Researcher: The target is a bacteriocin immunity protein, and the site is a mostly helical surface with hydrophobic side chains among charged ones.

The target sequence is: MKYPKLEGVGTHLNINPKDNDFMIKVRELVNNDPELLGNNDIMKFVKLAWFRASEDEPVQEIAKELDDELSGYLVKTDFKVPAGVTKLQETLKSYY

The starting 64-residue minibinder is: PTLEERRRYIRKALRQIRRSLRKILARIAGGSDASAEMMQWYIDVAEHLIERIAEYEAELAAMN

Predicted structure:
Amino acid sequence: MKYPKLEGVGTHLNINPKDNDFMIKVRELVNNDPELLGNNDIMKFVKLAWFRASEDEPVQEIAKELDDELSGYLVKTDFKVPAGVTKLQETLKSYY
Amino acid sequence: PTLEERRRYIRKALRQIRRSLRKILARIAGGSDASAEMMQWYIDVAEHLIERIAEYEAELAAMN
Repeated sequence: MKYPKLEGVGTHLNINPKDNDFMIKVRELVNNDPELLGNNDIMKFVKLAWFRASEDEPVQEIAKELDDELSGYLVKTDFKVPAGVTKLQETLKSYY
Repeated sequence: PTLEERRRYIRKALRQIRRSLRKILARIAGGSDASAEMMQWYIDVAEHLIERIAEYEAELAAMN
């Protein structure tokens, strides 16, 4: 496995990410997609969202902001991104 | 979106990003429960937030 899975960070935070539906769903999507895990820019966006969730920020705000970051990234990269970005964005839209 | 809507969005995003950056910098400075891997995670996110601030501020400046 080339890249560390998201799970490692969640075990060291004050909030149990496995009990949070949003964090569990995002972790599952990311950890099952090597092209997402291997994309350093996308993983920085995901890490920020994970951190905000660990700080008890509202999921609706986190999801909206992550979706917006991904949309800007799509434009910046001329839509040359892993297919999993679209799936992640669709999942995020269900939370806001 | 209109120019006014874009400005409003950016200002809101900057407030949230700056709040997150303050929290992360506090975690880095405190060094409390963080492993070396966790500390590197915080540093990576802080760098991302600093980049986003610079990009948003440049966009606002270009709108004037």

Modeller: The binder meets that site with two helices. Every structure and effect on binding here is computed, not measured. Each mutant changes one binder residue in the incumbent, the best design so far, and is compared with it.

Researcher: What does tryptophan in place of Val45 do?

Modeller: It is predicted to weaken binding greatly. Valine, on helix 2, rests against target Lys47 and Leu48, whereas the mutant has no reliable placement. The indole is probably too large for that space.

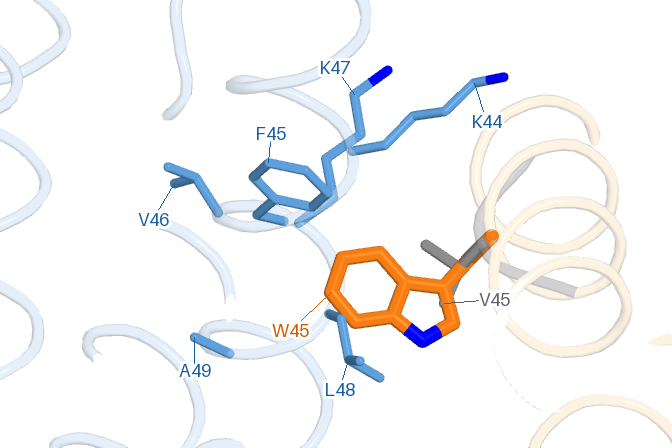
Tryptophan (orange) in place of Val45 (gray), overlaid on the earlier pose, with target residues including Lys47 and Leu48 in blue. Here and below, any dashes link polar atoms that lie close in one sampled model; the text follows the consensus of the predictions, so the two can differ.

Researcher: And aspartate in place of Val45?

Modeller: That is predicted to be strongly deleterious, again leaving the pose uncertain. Aspartate is near valine's size, so the likely cost is burying a charge beside target Leu48. Valine stays.

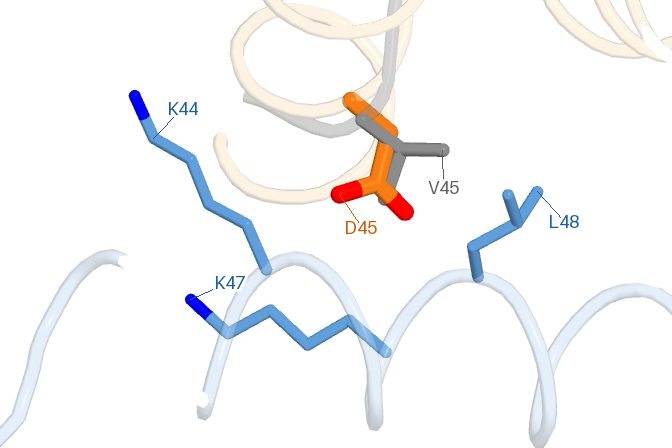
Aspartate in place of Val45, overlaid on the earlier pose, with target Lys44, Lys47 and Leu48.

Researcher: What about methionine in place of Ile24, on helix 1?

Modeller: It is predicted to diminish binding. Isoleucine touches target Phe51, while the mutant cannot be placed with confidence. A longer side chain may fit poorly against that ring.

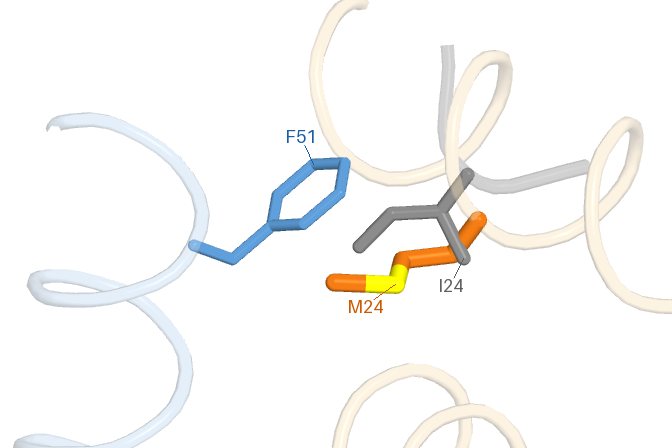
Methionine in place of Ile24, with target Phe51.

Researcher: Phenylalanine in place of Tyr42, on helix 2?

Modeller: The change is predicted to be neutral. Either ring lies against target Phe51, suggesting that the hydroxyl adds little. The starting design remains the incumbent.

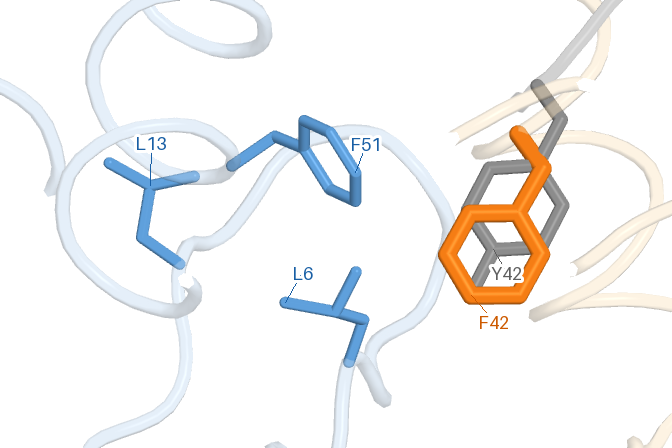
Phenylalanine in place of Tyr42, with target Leu6, Leu13 and Phe51.

Researcher: How does histidine in place of Ile17 fare?

Modeller: It is predicted to strengthen binding greatly, and this mutant becomes the incumbent. On helix 1, isoleucine only grazes target Arg52, whereas histidine settles against target Glu65. That glutamate also gains a salt bridge from binder Arg52 and a hydrogen bond from binder Tyr56, while binder Lys12 pairs with target Glu61. A polar ring seems to suit this charged patch better.

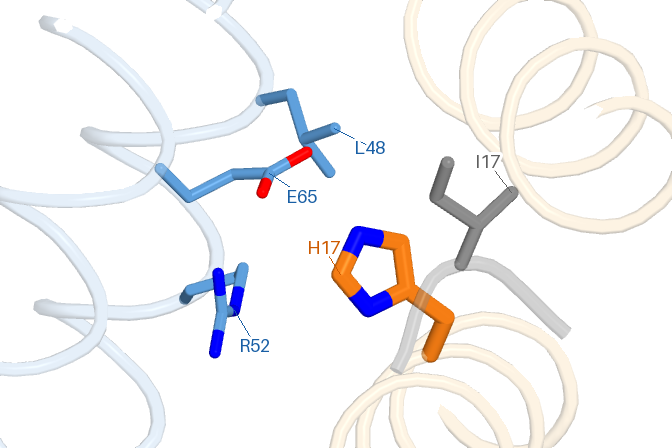
Histidine in place of Ile17, with target Leu48, Arg52 and Glu65.

Researcher: And alanine in place of Ile24?

Modeller: This is predicted to be beneficial, and it is carried forward with His17. Alanine still reaches target Phe51. Binder Tyr42 gains contact with that ring, binder Gln16 leans on target Glu61, and binder Ser20 hydrogen-bonds to target Arg52, though binder Lys23 loses its salt bridge to target Glu55. The smaller side chain may let helix 1 sit closer.

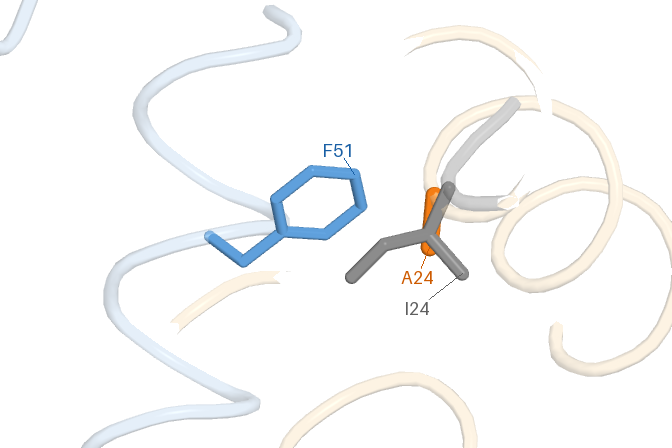
Alanine in place of Ile24, with target Phe51.

Researcher: What comes of tyrosine in place of Glu51, on helix 2?

Modeller: Predicted binding is about the same, so glutamate stays. Its salt bridge to target Lys44 gives way to a glancing touch on target Lys76, and some packing shifts elsewhere. That bridge appears dispensable.

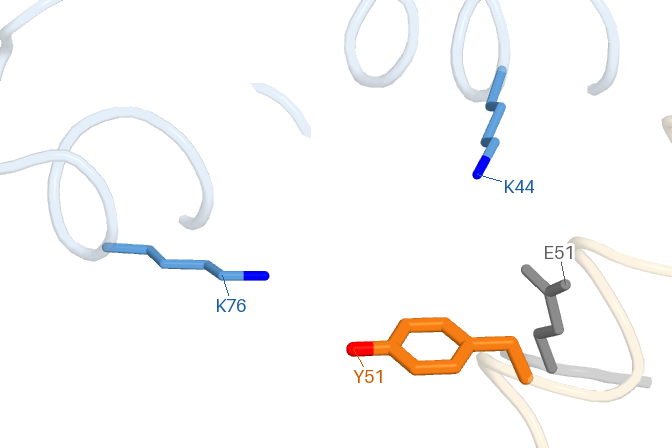
Tyrosine in place of Glu51, with target Lys44 and Lys76.

Researcher: Asparagine in place of Trp41, on the same helix?

Modeller: It is predicted to diminish binding sharply. Tryptophan spreads across target Ile15, Lys47 and Trp50, whereas asparagine offers just a hydrogen bond to that lysine. This probably cannot repay the lost packing.

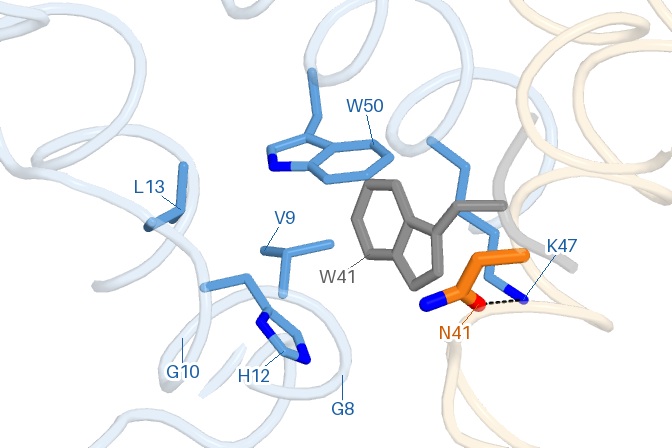
Asparagine in place of Trp41, with target residues including Lys47 and Trp50.

Researcher: What about asparagine in place of Gln16, on helix 1?

Modeller: That is predicted to be neutral and is not kept. Glutamine touches and hydrogen-bonds to target Glu61, while the shorter amide bonds to target Glu65, apparently an even trade.

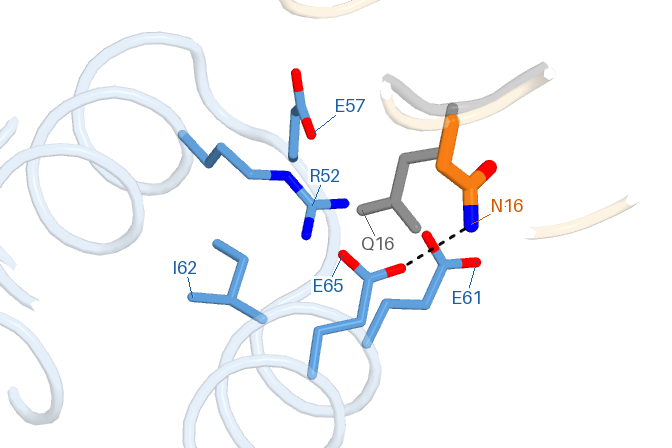
Asparagine in place of Gln16, with target residues including Glu61 and Glu65.

Researcher: And leucine in place of Ala24?

Modeller: Leucine is predicted to weaken binding. It still meets target Phe51, but the pose shifts: binder Lys23 leaves that ring, and binder Ser20 loses its hydrogen bond to target Arg52. Other polar contacts form, seemingly without compensating. As with isoleucine and methionine, bulk is the likely problem.

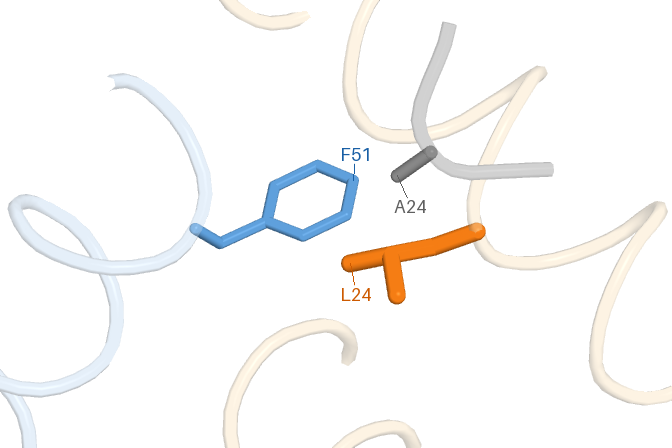
Leucine in place of Ala24, with target Phe51.

Researcher: What does aspartate in place of Trp41 do?

Modeller: It is predicted to be neutral, so tryptophan stays. Aspartate loses target Trp50 but keeps touching target Ile15 and Lys47. It adds a salt bridge to that lysine and hydrogen bonds to the backbone and side chain of target Asn14. These bonds, which the asparagine mutant lacks, may make up for the missing ring.

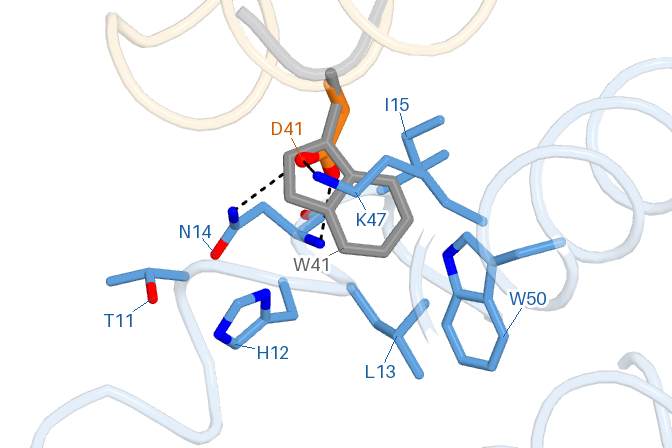
Aspartate in place of Trp41, with target residues including Asn14, Ile15, Lys47 and Trp50.

Researcher: Alanine in place of Tyr56, on helix 2?

Modeller: Little difference in binding is predicted, and the incumbent stands. Tyrosine lies against target Glu65 and hydrogen-bonds to it, while alanine makes no lasting contact. That interaction looks optional.

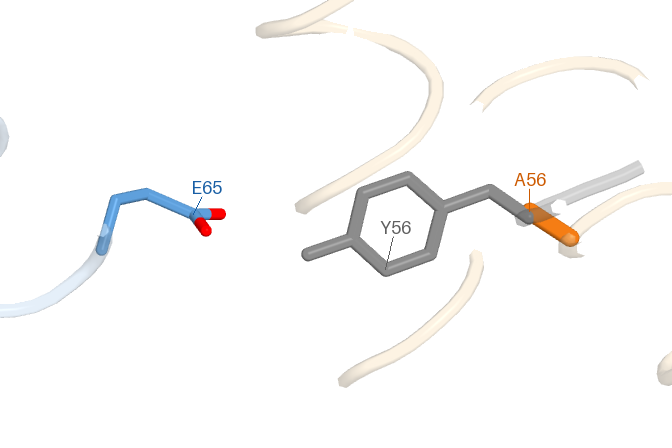
Alanine in place of Tyr56, with target Glu65.

Researcher: How about tryptophan in place of Gln40, also on helix 2?

Modeller: This too is predicted to be neutral and is set aside. Glutamine has no consistent target partner, and tryptophan reaches target Met1. Meanwhile binder Trp41 gains target Val9, but it and binder Met38 lose target Ile15, so gains and losses may cancel.

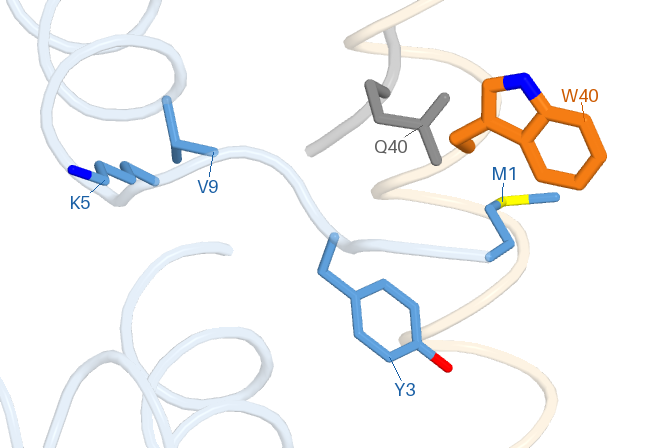
Tryptophan in place of Gln40, with target Met1, Tyr3, Lys5 and Val9.

Researcher: And glutamine in place of Trp41?

Modeller: It is predicted to be highly deleterious. The binder adopts a different pose, with glutamine against target Phe79 instead of target Ile15, Lys47 and Trp50. Like asparagine, it has neither tryptophan's broad surface nor aspartate's charge, which may explain both results.

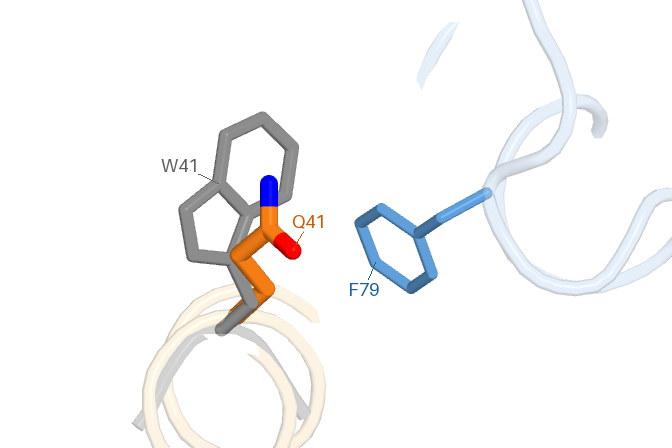
Glutamine in place of Trp41, with the earlier binder overlaid on the new pose beside target Phe79.

Researcher: What about glutamine in place of the binder's Arg52?

Modeller: The prediction is neutral. From helix 2, arginine forms salt bridges with target Glu65 and Glu69, while glutamine only brushes the latter. Exposed salt bridges often add little because water competes for the charges, and that may apply here.

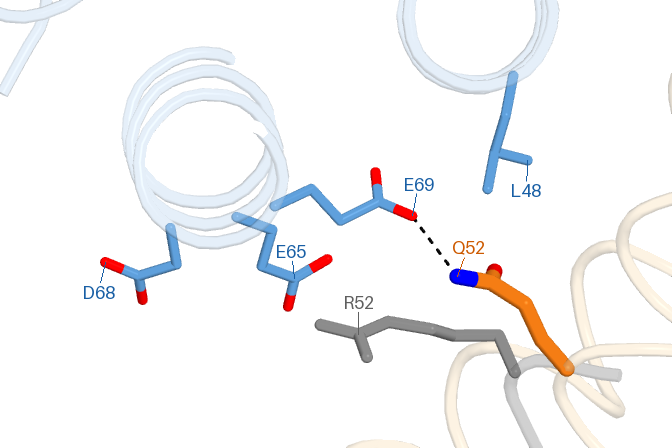
Glutamine in place of binder Arg52, with target Leu48, Glu65, Asp68 and Glu69.

Researcher: And valine in place of that same Arg52?

Modeller: Valine is also predicted to be neutral. It scarcely reaches target Glu69 and makes neither bridge, which supports the same reading. The incumbent keeps arginine.

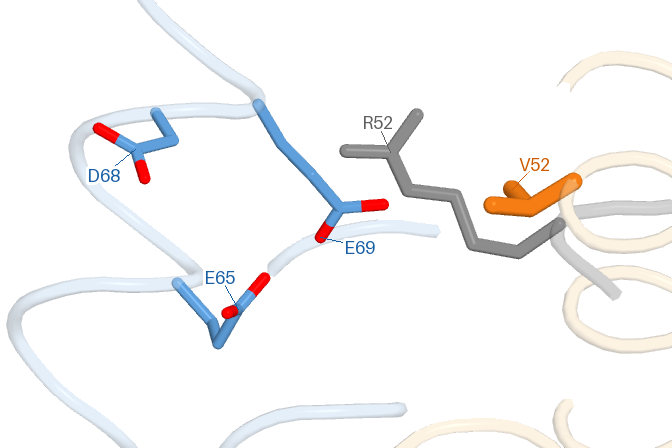
Valine in place of binder Arg52, with target Glu65, Asp68 and Glu69.

Researcher: Isoleucine in place of Arg27, on helix 1?

Modeller: That is predicted to diminish binding, so it is dropped. Both side chains touch target Phe51, but only arginine pairs with target Glu55. Binder Lys23 picks up that glutamate, apparently without making good the loss, although other contacts shift too.

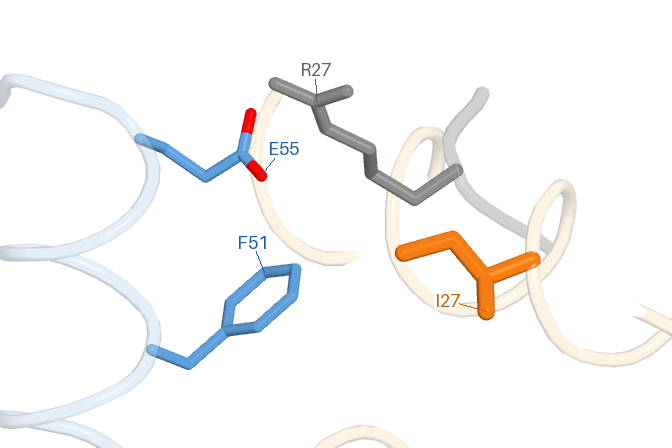
Isoleucine in place of Arg27, with target Phe51 and Glu55.

Researcher: What does tyrosine in place of His48 do, on helix 2?

Modeller: It is predicted to boost binding, giving a new incumbent. Both rings nestle against target Lys44, Phe45 and Leu48 and hydrogen-bond to target Glu69. Elsewhere, binder Trp41 gains target Ser54, while binder Tyr9 and Gln16 lose contacts. The larger ring may fill the site better, but the contacts alone do not explain the gain.

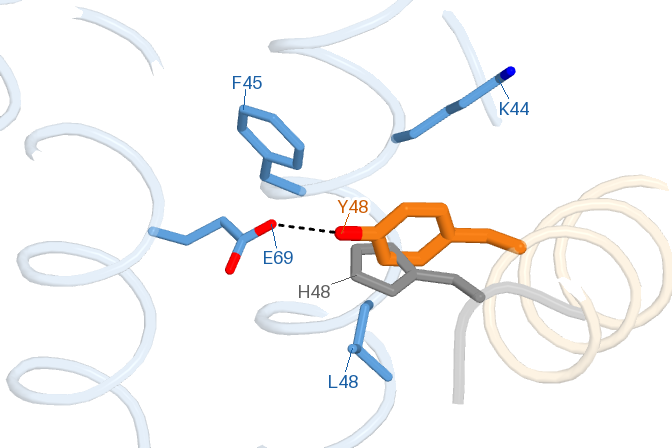
Tyrosine in place of His48, with target Lys44, Phe45, Leu48 and Glu69.

Researcher: Which design is best overall?

Modeller: The one carrying His17, Ala24 and Tyr48, which is predicted to bind far better than the start and has a confidently modelled interface.

Its sequence is: PTLEERRRYIRKALRQHRRSLRKALARIAGGSDASAEMMQWYIDVAEYLIERIAEYEAELAAMN

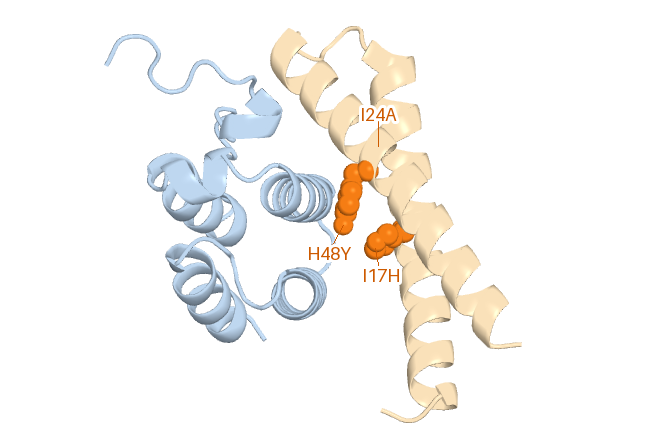
The final complex, with the target pale blue, the binder pale orange and side chains that differ from the start as orange spheres.

Researcher: So what does this target want from a binder?

Modeller: The predictions favor a snug hydrophobic centre over target Leu48 and Phe51, with polar partners around it. On binder helix 2, that means compact, nonpolar Val45 and an aromatic hydrogen-bond donor at 48, preferably tyrosine. Position 41 takes either tryptophan for packing or aspartate for pairing with target Lys47, and 42 takes tyrosine or phenylalanine. On helix 1, they favor histidine at 17 beside target Glu65, small alanine at 24 against target Phe51, and arginine at 27 reaching target Glu55.

They disfavor great bulk or a negative charge at binder position 45, larger hydrophobic side chains at 24, neutral amides at 41 and isoleucine at 27. Binder positions 16, 40, 51, 52 and 56 tolerate the changes tried, so a contact gained or lost there need not alter predicted binding.